# Reading an antibody interface with a PH domain-containing protein

The starting design is an antibody Fv set against a mostly loop-built surface of a PH domain-containing protein from Intramacronucleata. All structures and effects on binding here are computational calls from a predicted interface, not measurements.

Target: MIMKEGWIFKRSRYLQQWKKRYAVLTKDHLLTFREKGTYINPTEAIKMDVCSTVKSSDDEINKEFSFKLDIAGTTFFFYAESYEEKEGWIGALGRSMIKPSIMIDEAFDNEYM

Starting design: VH: QVQLQESGPGLVAPSQSLSITCTVSGFSLTSYAVNWVRQPPGKGLEWLGMIDYNGNTYYNSALKSRLSISKDNSKSQVFLKMNSLHTDDTARYYCARLDPFAFWYWGQGTTVTVSS VL: DIVLTQSPASLSASVGETVTITCRASGNVFDFLAWYQQKQGKSPQLLVYYADYLKDGVPSRFSGSGSGTQYSLKINSLQPDDFGSYYCQHNFIAPLTFGGGTKLEIK

Backbone model:
Amino acid sequence: MIMKEGWIFKRSRYLQQWKKRYAVLTKDHLLTFREKGTYINPTEAIKMDVCSTVKSSDDEINKEFSFKLDIAGTTFFFYAESYEEKEGWIGALGRSMIKPSIMIDEAFDNEYM
Amino acid sequence: QVQLQESGPGLVAPSQSLSITCTVSGFSLTSYAVNWVRQPPGKGLEWLGMIDYNGNTYYNSALKSRLSISKDNSKSQVFLKMNSLHTDDTARYYCARLDPFAFWYWGQGTTVTVSS
Amino acid sequence: DIVLTQSPASLSASVGETVTITCRASGNVFDFLAWYQQKQGKSPQLLVYYADYLKDGVPSRFSGSGSGTQYSLKINSLQPDDFGSYYCQHNFIAPLTFGGGTKLEIK
């Protein structure tokens, strides 16, 4: 039921300060908490079905291992402790948004086989 | 095997204080939050408060002025204290462990009767 | 504080019937919603967590659903063992309040 969890850094919206957060990705939400182990009082509860994109932001905000999550009118920025963890989060978040692009590739491949 | 067991005074007079101990086994209080819940006879469940693994406490808004939750990690014990008891505080008192998104493990509860 | 309004408060049903219990939250609880069963004289037992996840060992005739402020517990094909009280509870922000309960009785 938890797809991915771990410590991560999340940028505050007004002061743009990096805060350490415990992130938990469920089937429906990306949740962030101030502490590990309670799973209450989240600092964010982002519903994944309203998210439009997840992608790297290293060059955009000059922060190594960073990535962003876009929803209507709001962008959330995060960074991980390593490239591997960053890529793991991008992959997990991308899968949770469910995009219907694979069917075209399957139909095309079948015709040339 | 996770277990929680409540121990309390049984009978207490009005205006006095209630002290209940939750003794836990099979897990560390440094890894899990413990919650207190009560149930008056024939009535529903009422959340009283919680102590998390770092010792932070959270309380029922209506009872906050009378409640105190603490713990001793080395003794695997969580403590509930309630001051200025009323007969309406007669209930079965439970402790429960918070796991992701629910109370997964409950004690069997201890009955406290507030009567003169 | 988030208030959970549970309905109905009591329900009479026969073995084999299908029943639904509802829980309305006064604010969004973001699927942080659990259901418990309590048999007389016993501690509550977890049935459903995170709105629609069934605890291992709970019969599949139980199911949870809902989102936002509206949640439901459905029990298909009632068995004698299913009679008792049911509570919803949120675990979103403290205080972690319970619904008022639903007593399910044999008809």

Numbering runs sequentially along each chain. Binder residues are labelled heavy or light; all others are the target's.

Heavy CDR-H2 lies along the target loop from E35 to I40, while heavy F101 in CDR-H3 meets target M1, T26, L31 and Y39. Light CDR-L1 and CDR-L2 cover M1, T26 to H29 and nearby strand residues, and CDR-L3 holds I40 to P42. Each variant is compared with the parent, the best design so far.

## Variant 1

Q: Heavy L98 rests on target T38; light F92 rests on P42 and shares a backbone hydrogen bond with N41. Do L to I at heavy position 98 and F to T at light position 92 worsen predicted binding?

A: Yes, greatly. No reliable pose emerges, so contacts cannot explain the loss.

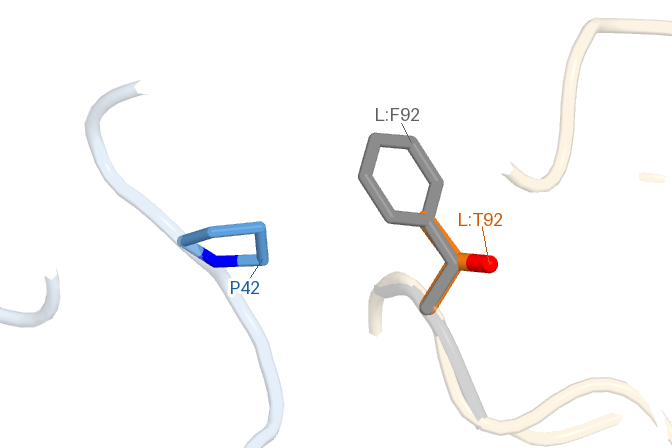
Light F to T at position 92 beside target P42, overlaid on the parent's pose, with the old side chain gray, the new orange and the target blue. Throughout, dashed lines are the polar contacts of just the one model drawn; the text goes by what most predictions agree on, which may be fewer bonds.

## Variant 2

Q: Light F32 lies against target L31 and F33, and light F92 against P42. How do F to M at position 32 and F to H at position 92 affect predicted affinity?

A: It decreases. Light M32 keeps only L31, while light H92 preserves the old contacts. Histidine's more polar ring may suit the proline less well.

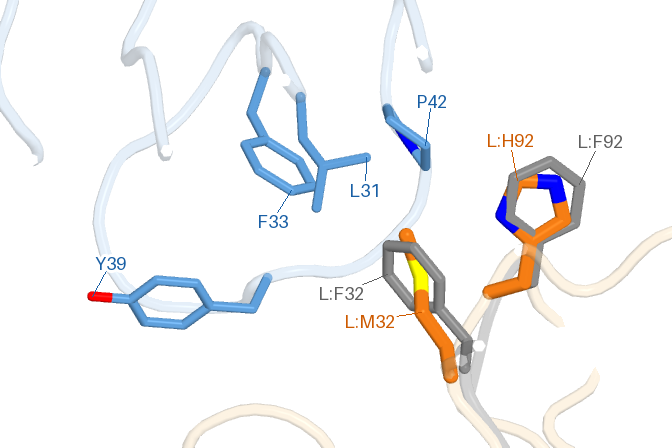
Light F to M at position 32 and F to H at position 92, with target L31, F33, Y39 and P42.

## Variant 3

Q: Heavy L98 touches target T38, and light F30 touches H29 and A45. After L to H at heavy position 98 and F to V at light position 30, does predicted binding go down?

A: No, it goes up, and both changes enter the parent. Heavy H98 hydrogen-bonds to the T38 backbone, as leucine's side chain cannot, and light V30 keeps H29. The new bond may help, but neither change is tested alone.

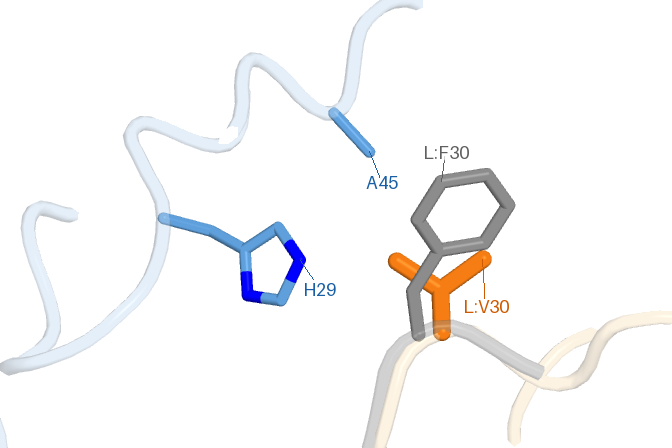
Light F to V at position 30, with target H29 and A45.

## Variant 4

Q: Heavy N54 grazes target E35, and heavy P100 sits against I2 and Y39. Is the variant with N to K at position 54 and P to G at position 100 predicted to bind worse?

A: Yes, far worse. Heavy K54 reaches E35 and heavy G100 bonds to the G37 backbone, but the proline's packing and several CDR-H2 contacts disappear. Glycine may leave CDR-H3 too flexible.

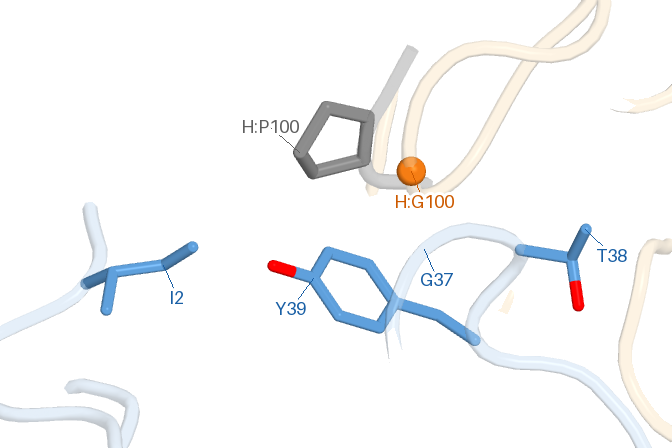
Heavy P to G at position 100, with target I2, G37, T38 and Y39.

## Variant 5

Q: Light Y53 covers target M1 and K27, and light L96 touches I40. What do Y to L at position 53 and L to F at position 96 do to computed affinity?

A: They lower it. Light L53 keeps only M1, light F96 leaves I40 and merely brushes N41, and CDR-H2 contacts rearrange. The larger ring may fit poorly beside I40.

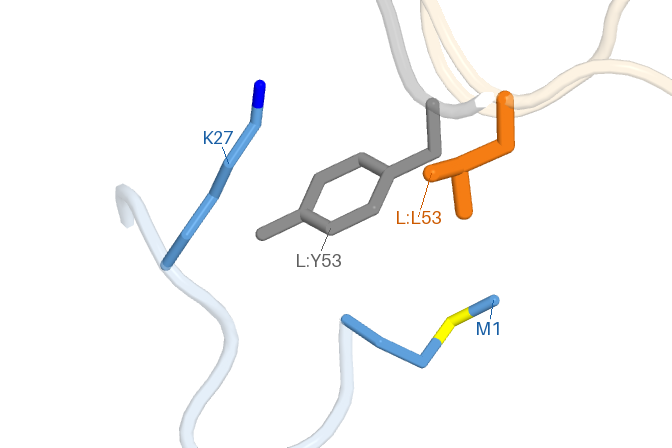
Light Y to L at position 53, with target M1 and K27.

## Variant 6

Q: Heavy N56 hydrogen-bonds to target E35, and light F32 touches L31, F33 and P42. Does modelled binding fall after N to V at heavy position 56 and F to M at light position 32?

A: No, it stays about level, so the parent stands. Heavy V56 makes no lasting contact and light M32 keeps only L31. New packing by heavy Y58 on I40 and light V30 on A45 may compensate.

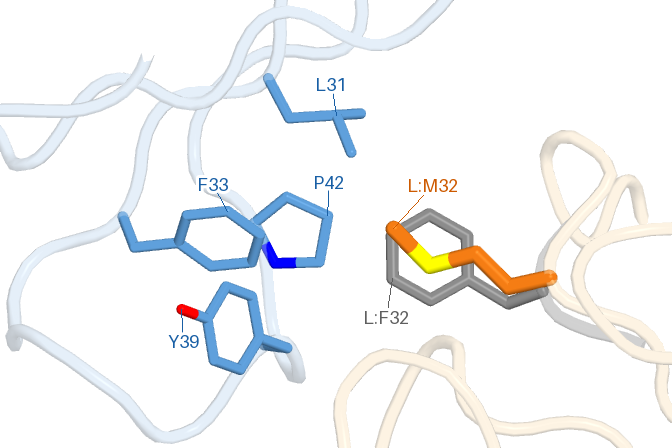
Light F to M at position 32, with target L31, F33, Y39 and P42.

## Variant 7

Q: Heavy D52 touches target T38 near the like-charged E35; light Y50 hydrogen-bonds to T26 and H29. Do D to N at heavy position 52 and Y to S at light position 50 worsen predicted binding?

A: Yes. Heavy N52 gains a hydrogen bond to E35, but light S50 only grazes M1, and heavy F101 loses Y39. Serine is probably too short to replace tyrosine's bonds.

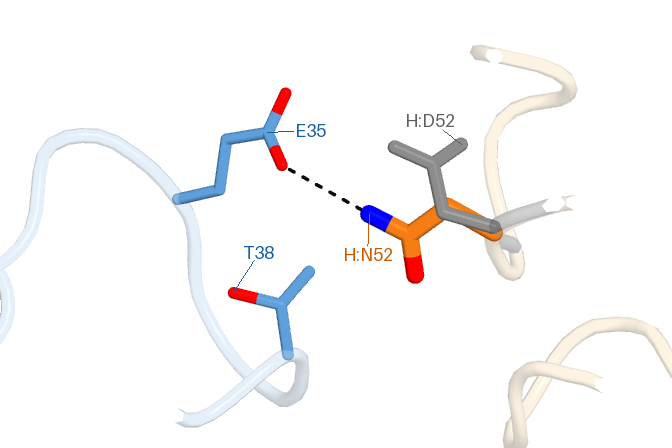
Heavy D to N at position 52, with target E35 and T38.

## Variant 8

Q: Heavy F101 nestles among target I2, T26, L31 and Y39, and light F92 meets N41 and P42. How does predicted affinity respond to F to Y at heavy position 101 and F to V at light position 92?

A: It decreases, and the pose moves. Heavy Y101 hydrogen-bonds to T26 and H29 but leaves Y39, light V92 loses P42, and several CDR-H2 contacts break. The added hydroxyl may draw the ring out of place.

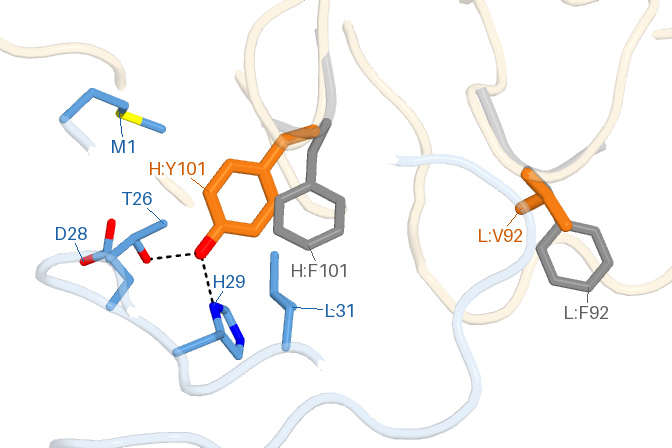
Heavy F to Y at position 101 and light F to V at position 92, with the parent overlaid on the new pose near target M1, T26, D28, H29 and L31.

## Variant 9

Q: Heavy Y53 lies on target K36 and G37, bonding to the K36 backbone; light N91 skims Y39 and I40. After Y to I at heavy position 53 and N to L at light position 91, does computed binding weaken?

A: No, it strengthens, and both changes join the parent. Heavy I53 loses the bond, and both new residues touch the target only faintly, so contacts do not explain the gain. Leucine might suit the hydrophobic neighbours Y39 and I40.

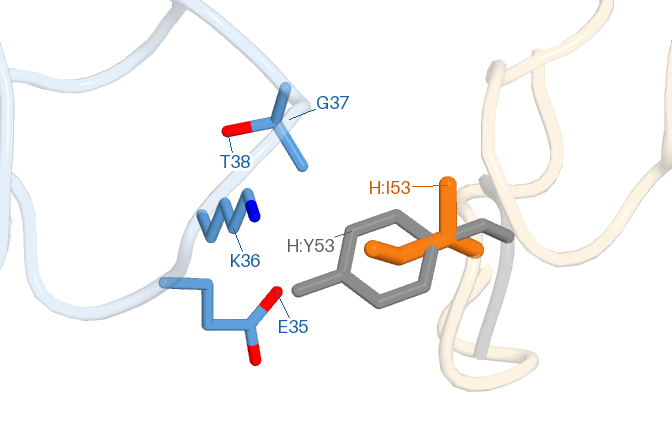
Heavy Y to I at position 53, with target E35, K36, G37 and T38.

## Variant 10

Q: Light Y49, in the framework, touches target M1, and light D52 forms a salt bridge with K27. Are Y to N at position 49 and D to Y at position 52 predicted to worsen binding?

A: No, the designs are comparable, and the parent stays. Light N49 only brushes M1 and the salt bridge is gone. New contacts from light Y50 and Y53 to D28 may offset this.

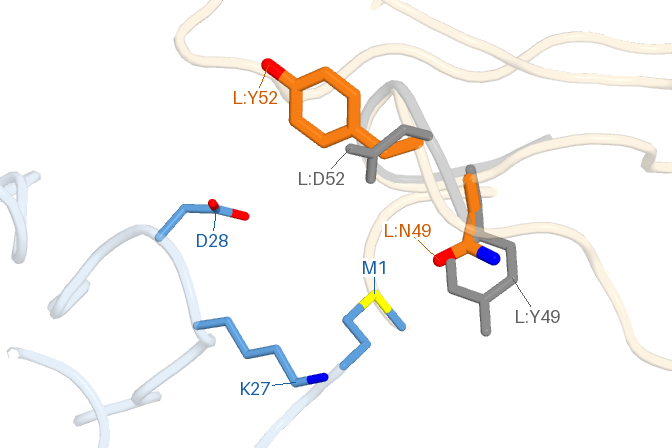
Light Y to N at position 49 and D to Y at position 52, with target M1, K27 and D28.

## Variant 11

Q: Heavy N54 skims target E35, and heavy P100 touches I2 and Y39. What is the predicted effect on affinity of N to T at position 54 and P to S at position 100?

A: It decreases. Heavy T54 stays marginal, while heavy S100 keeps Y39 but loses I2. Proline's rigid ring likely matters, although position 54 also changes here and in variant 4.

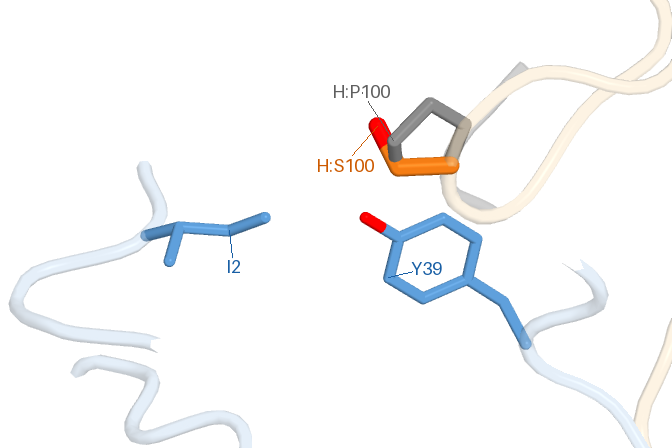
Heavy P to S at position 100, with target I2 and Y39.

## Variant 12

Q: Light V30 rests on target H29, and light Y53 on M1 and K27. Does modelled binding drop after V to L at position 30 and Y to T at position 53?

A: No, it holds about steady, leaving the parent in place. Light L30 just brushes A45, light T53 grazes its old partners, and other M1 and H29 contacts fade. These edge positions seem fairly tolerant.

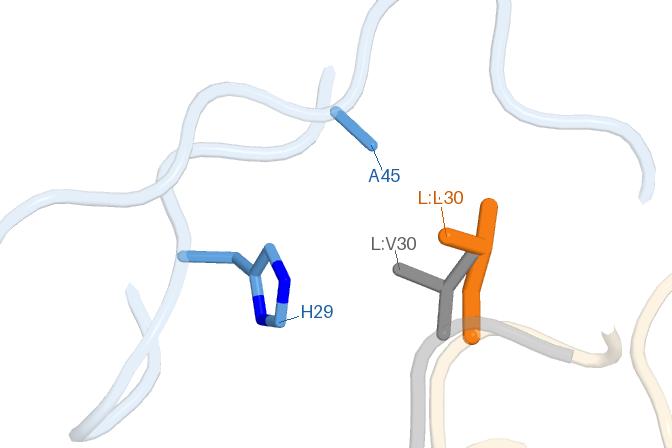
Light V to L at position 30, with target H29 and A45.

## Variant 13

Q: Heavy F101 touches target M1, T26, L31 and Y39; light Y50 covers M1 and bonds to T26 and H29. Do F to Y at heavy position 101 and Y to P at light position 50 worsen predicted binding?

A: Yes. Heavy Y101 takes over the T26 and H29 bonds but loses M1 and Y39. Light P50 touches only D28, and the K27 salt bridge breaks. Relocating those bonds apparently cannot replace the original pair of rings.

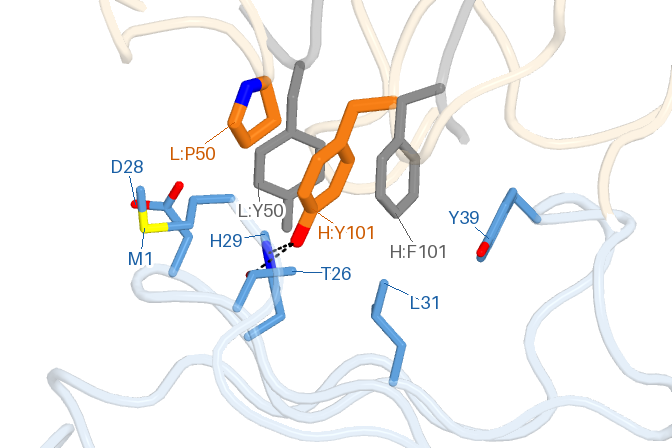
Heavy F to Y at position 101 and light Y to P at position 50, with target M1, T26, D28, H29, L31 and Y39.

## Variant 14

Q: Light F32 meets target L31 and P42, and light Y53 meets M1 and K27. How do F to L at position 32 and Y to K at position 53 affect computed affinity?

A: It falls. Light L32 keeps only L31, light K53 sits near the positive K27, and several residues lose M1. Since threonine at position 53 is tolerated in variant 12, charge repulsion is a plausible cause.

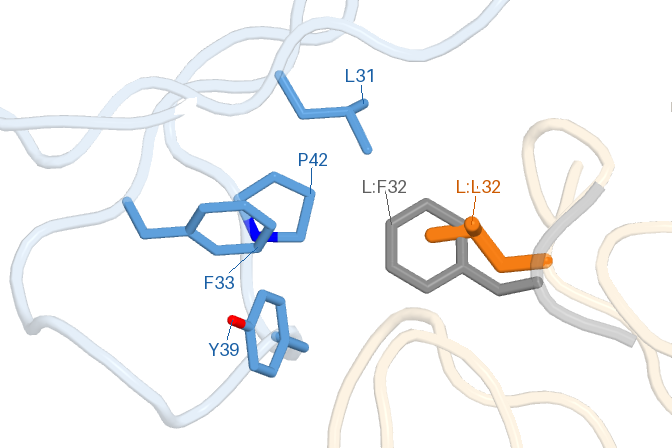
Light F to L at position 32, with target L31, F33, Y39 and P42.

## Variant 15

Q: Heavy F101 lies among target M1, T26, L31 and Y39, and light I93 grazes N41. After F to L at heavy position 101 and I to Q at light position 93, does predicted binding go down?

A: Yes, sharply, and the binder repositions. Heavy L101 reaches only H29 and L31, light Q93 stays peripheral, and heavy M50 loses I40. Leucine probably cannot fill the space the ring occupies.

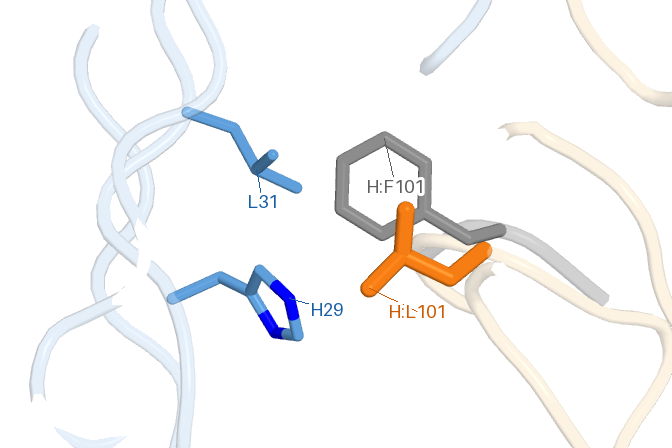
Heavy F to L at position 101, with the parent overlaid on the new pose near target H29 and L31.

## Variant 16

Q: Light V30 touches target H29; light Y50 lies on M1 and T26 and bonds to T26 and H29. Is the variant with V to I at position 30 and Y to I at position 50 expected to bind worse?

A: Yes. Light I30 keeps H29, but light I50 retains only M1. As with serine and proline there, losing the ring and its hydroxyl is the likely cost.

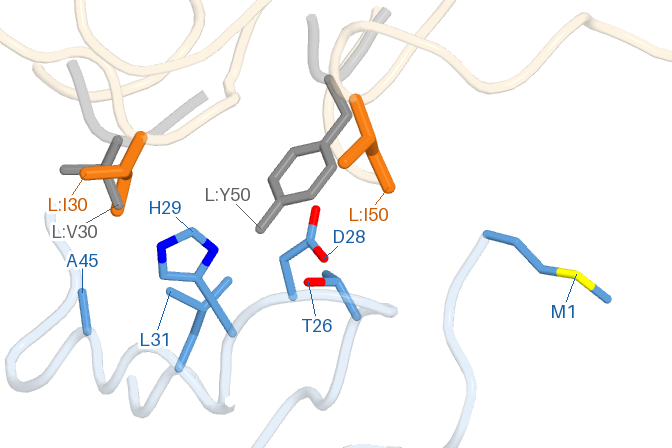
Light V to I at position 30 and Y to I at position 50, with target M1, T26, D28, H29, L31 and A45.

## Variant 17

Q: Heavy Y58 and light I93 each brush target N41. What do Y to L at heavy position 58 and I to S at light position 93 do to predicted affinity?

A: Nothing discernible, so the parent remains. Both replacements stay at the fringe, near N41, where there is probably little to lose.

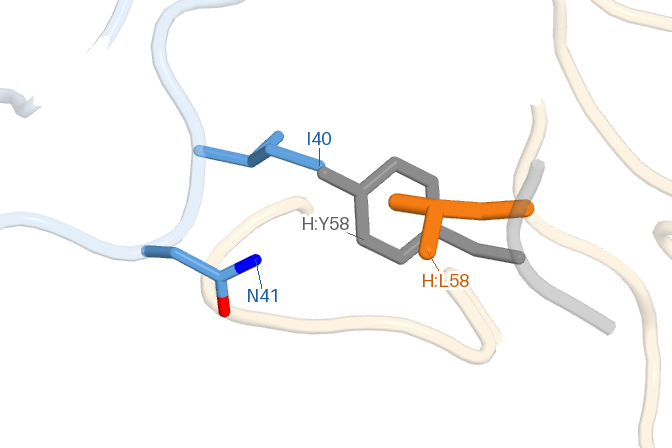
Heavy Y to L at position 58, with target I40 and N41.

## Variant 18

Q: Light L91 skims target Y39 and I40, and light I93 skims N41. Does modelled binding decline after L to K at position 91 and I to P at position 93?

A: Yes, steeply. Light K91 presses on I40 and light P93 stays marginal, while heavy F101 loses L31 and Y39. A charge among hydrophobic residues, or a proline constraining CDR-L3, could be responsible.

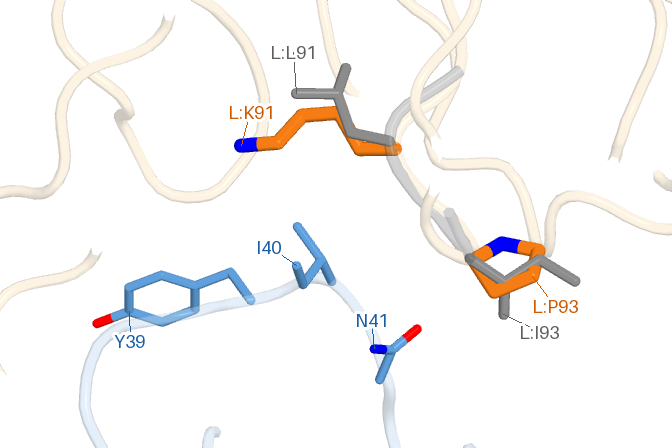
Light L to K at position 91 and I to P at position 93, with target Y39, I40 and N41.

## The best design and what the target wants

Variant 9 is best overall, with a confidently modelled interface and predicted binding far better than the start. It carries heavy Y to I at position 53 and L to H at position 98, plus light F to V at position 30 and N to L at position 91.

Final design: VH: QVQLQESGPGLVAPSQSLSITCTVSGFSLTSYAVNWVRQPPGKGLEWLGMIDINGNTYYNSALKSRLSISKDNSKSQVFLKMNSLHTDDTARYYCARHDPFAFWYWGQGTTVTVSS VL: DIVLTQSPASLSASVGETVTITCRASGNVVDFLAWYQQKQGKSPQLLVYYADYLKDGVPSRFSGSGSGTQYSLKINSLQPDDFGSYYCQHLFIAPLTFGGGTKLEIK

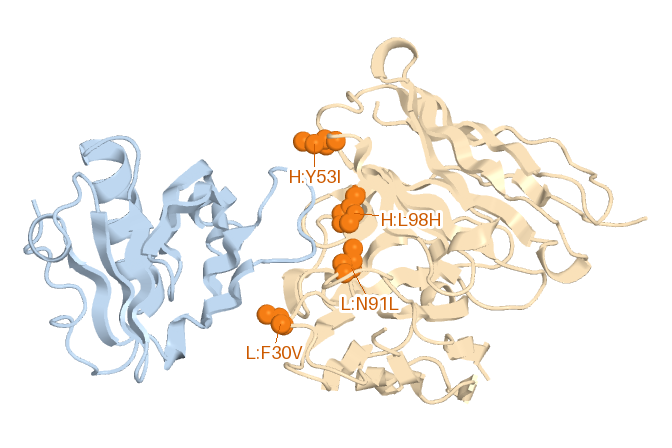
The final complex, with the target pale blue, the binder pale orange and side chains differing from the start as orange spheres.

Because changes come in pairs, individual roles are inferred. The predictions favor phenylalanine at heavy 101 against target M1, T26, L31 and Y39, with proline at heavy 100 beside it and tyrosine at light 50 bonding to T26 and H29. Along the target's T38 to P42 loop, they favor histidine at heavy 98 for the T38 backbone, leucine at light 91 and 96 near I40, and phenylalanine at light 92 on P42. Isoleucine serves at heavy 53 and valine at light 30.

Heavy 56 and 58 and light 49 and 52 appear more forgiving, while light 32, 53 and 93 tolerate some replacements. The predictions discourage shrinking the central rings, adding a hydroxyl at heavy 101, loosening CDR-H3, and placing lysine beside target K27 or I40.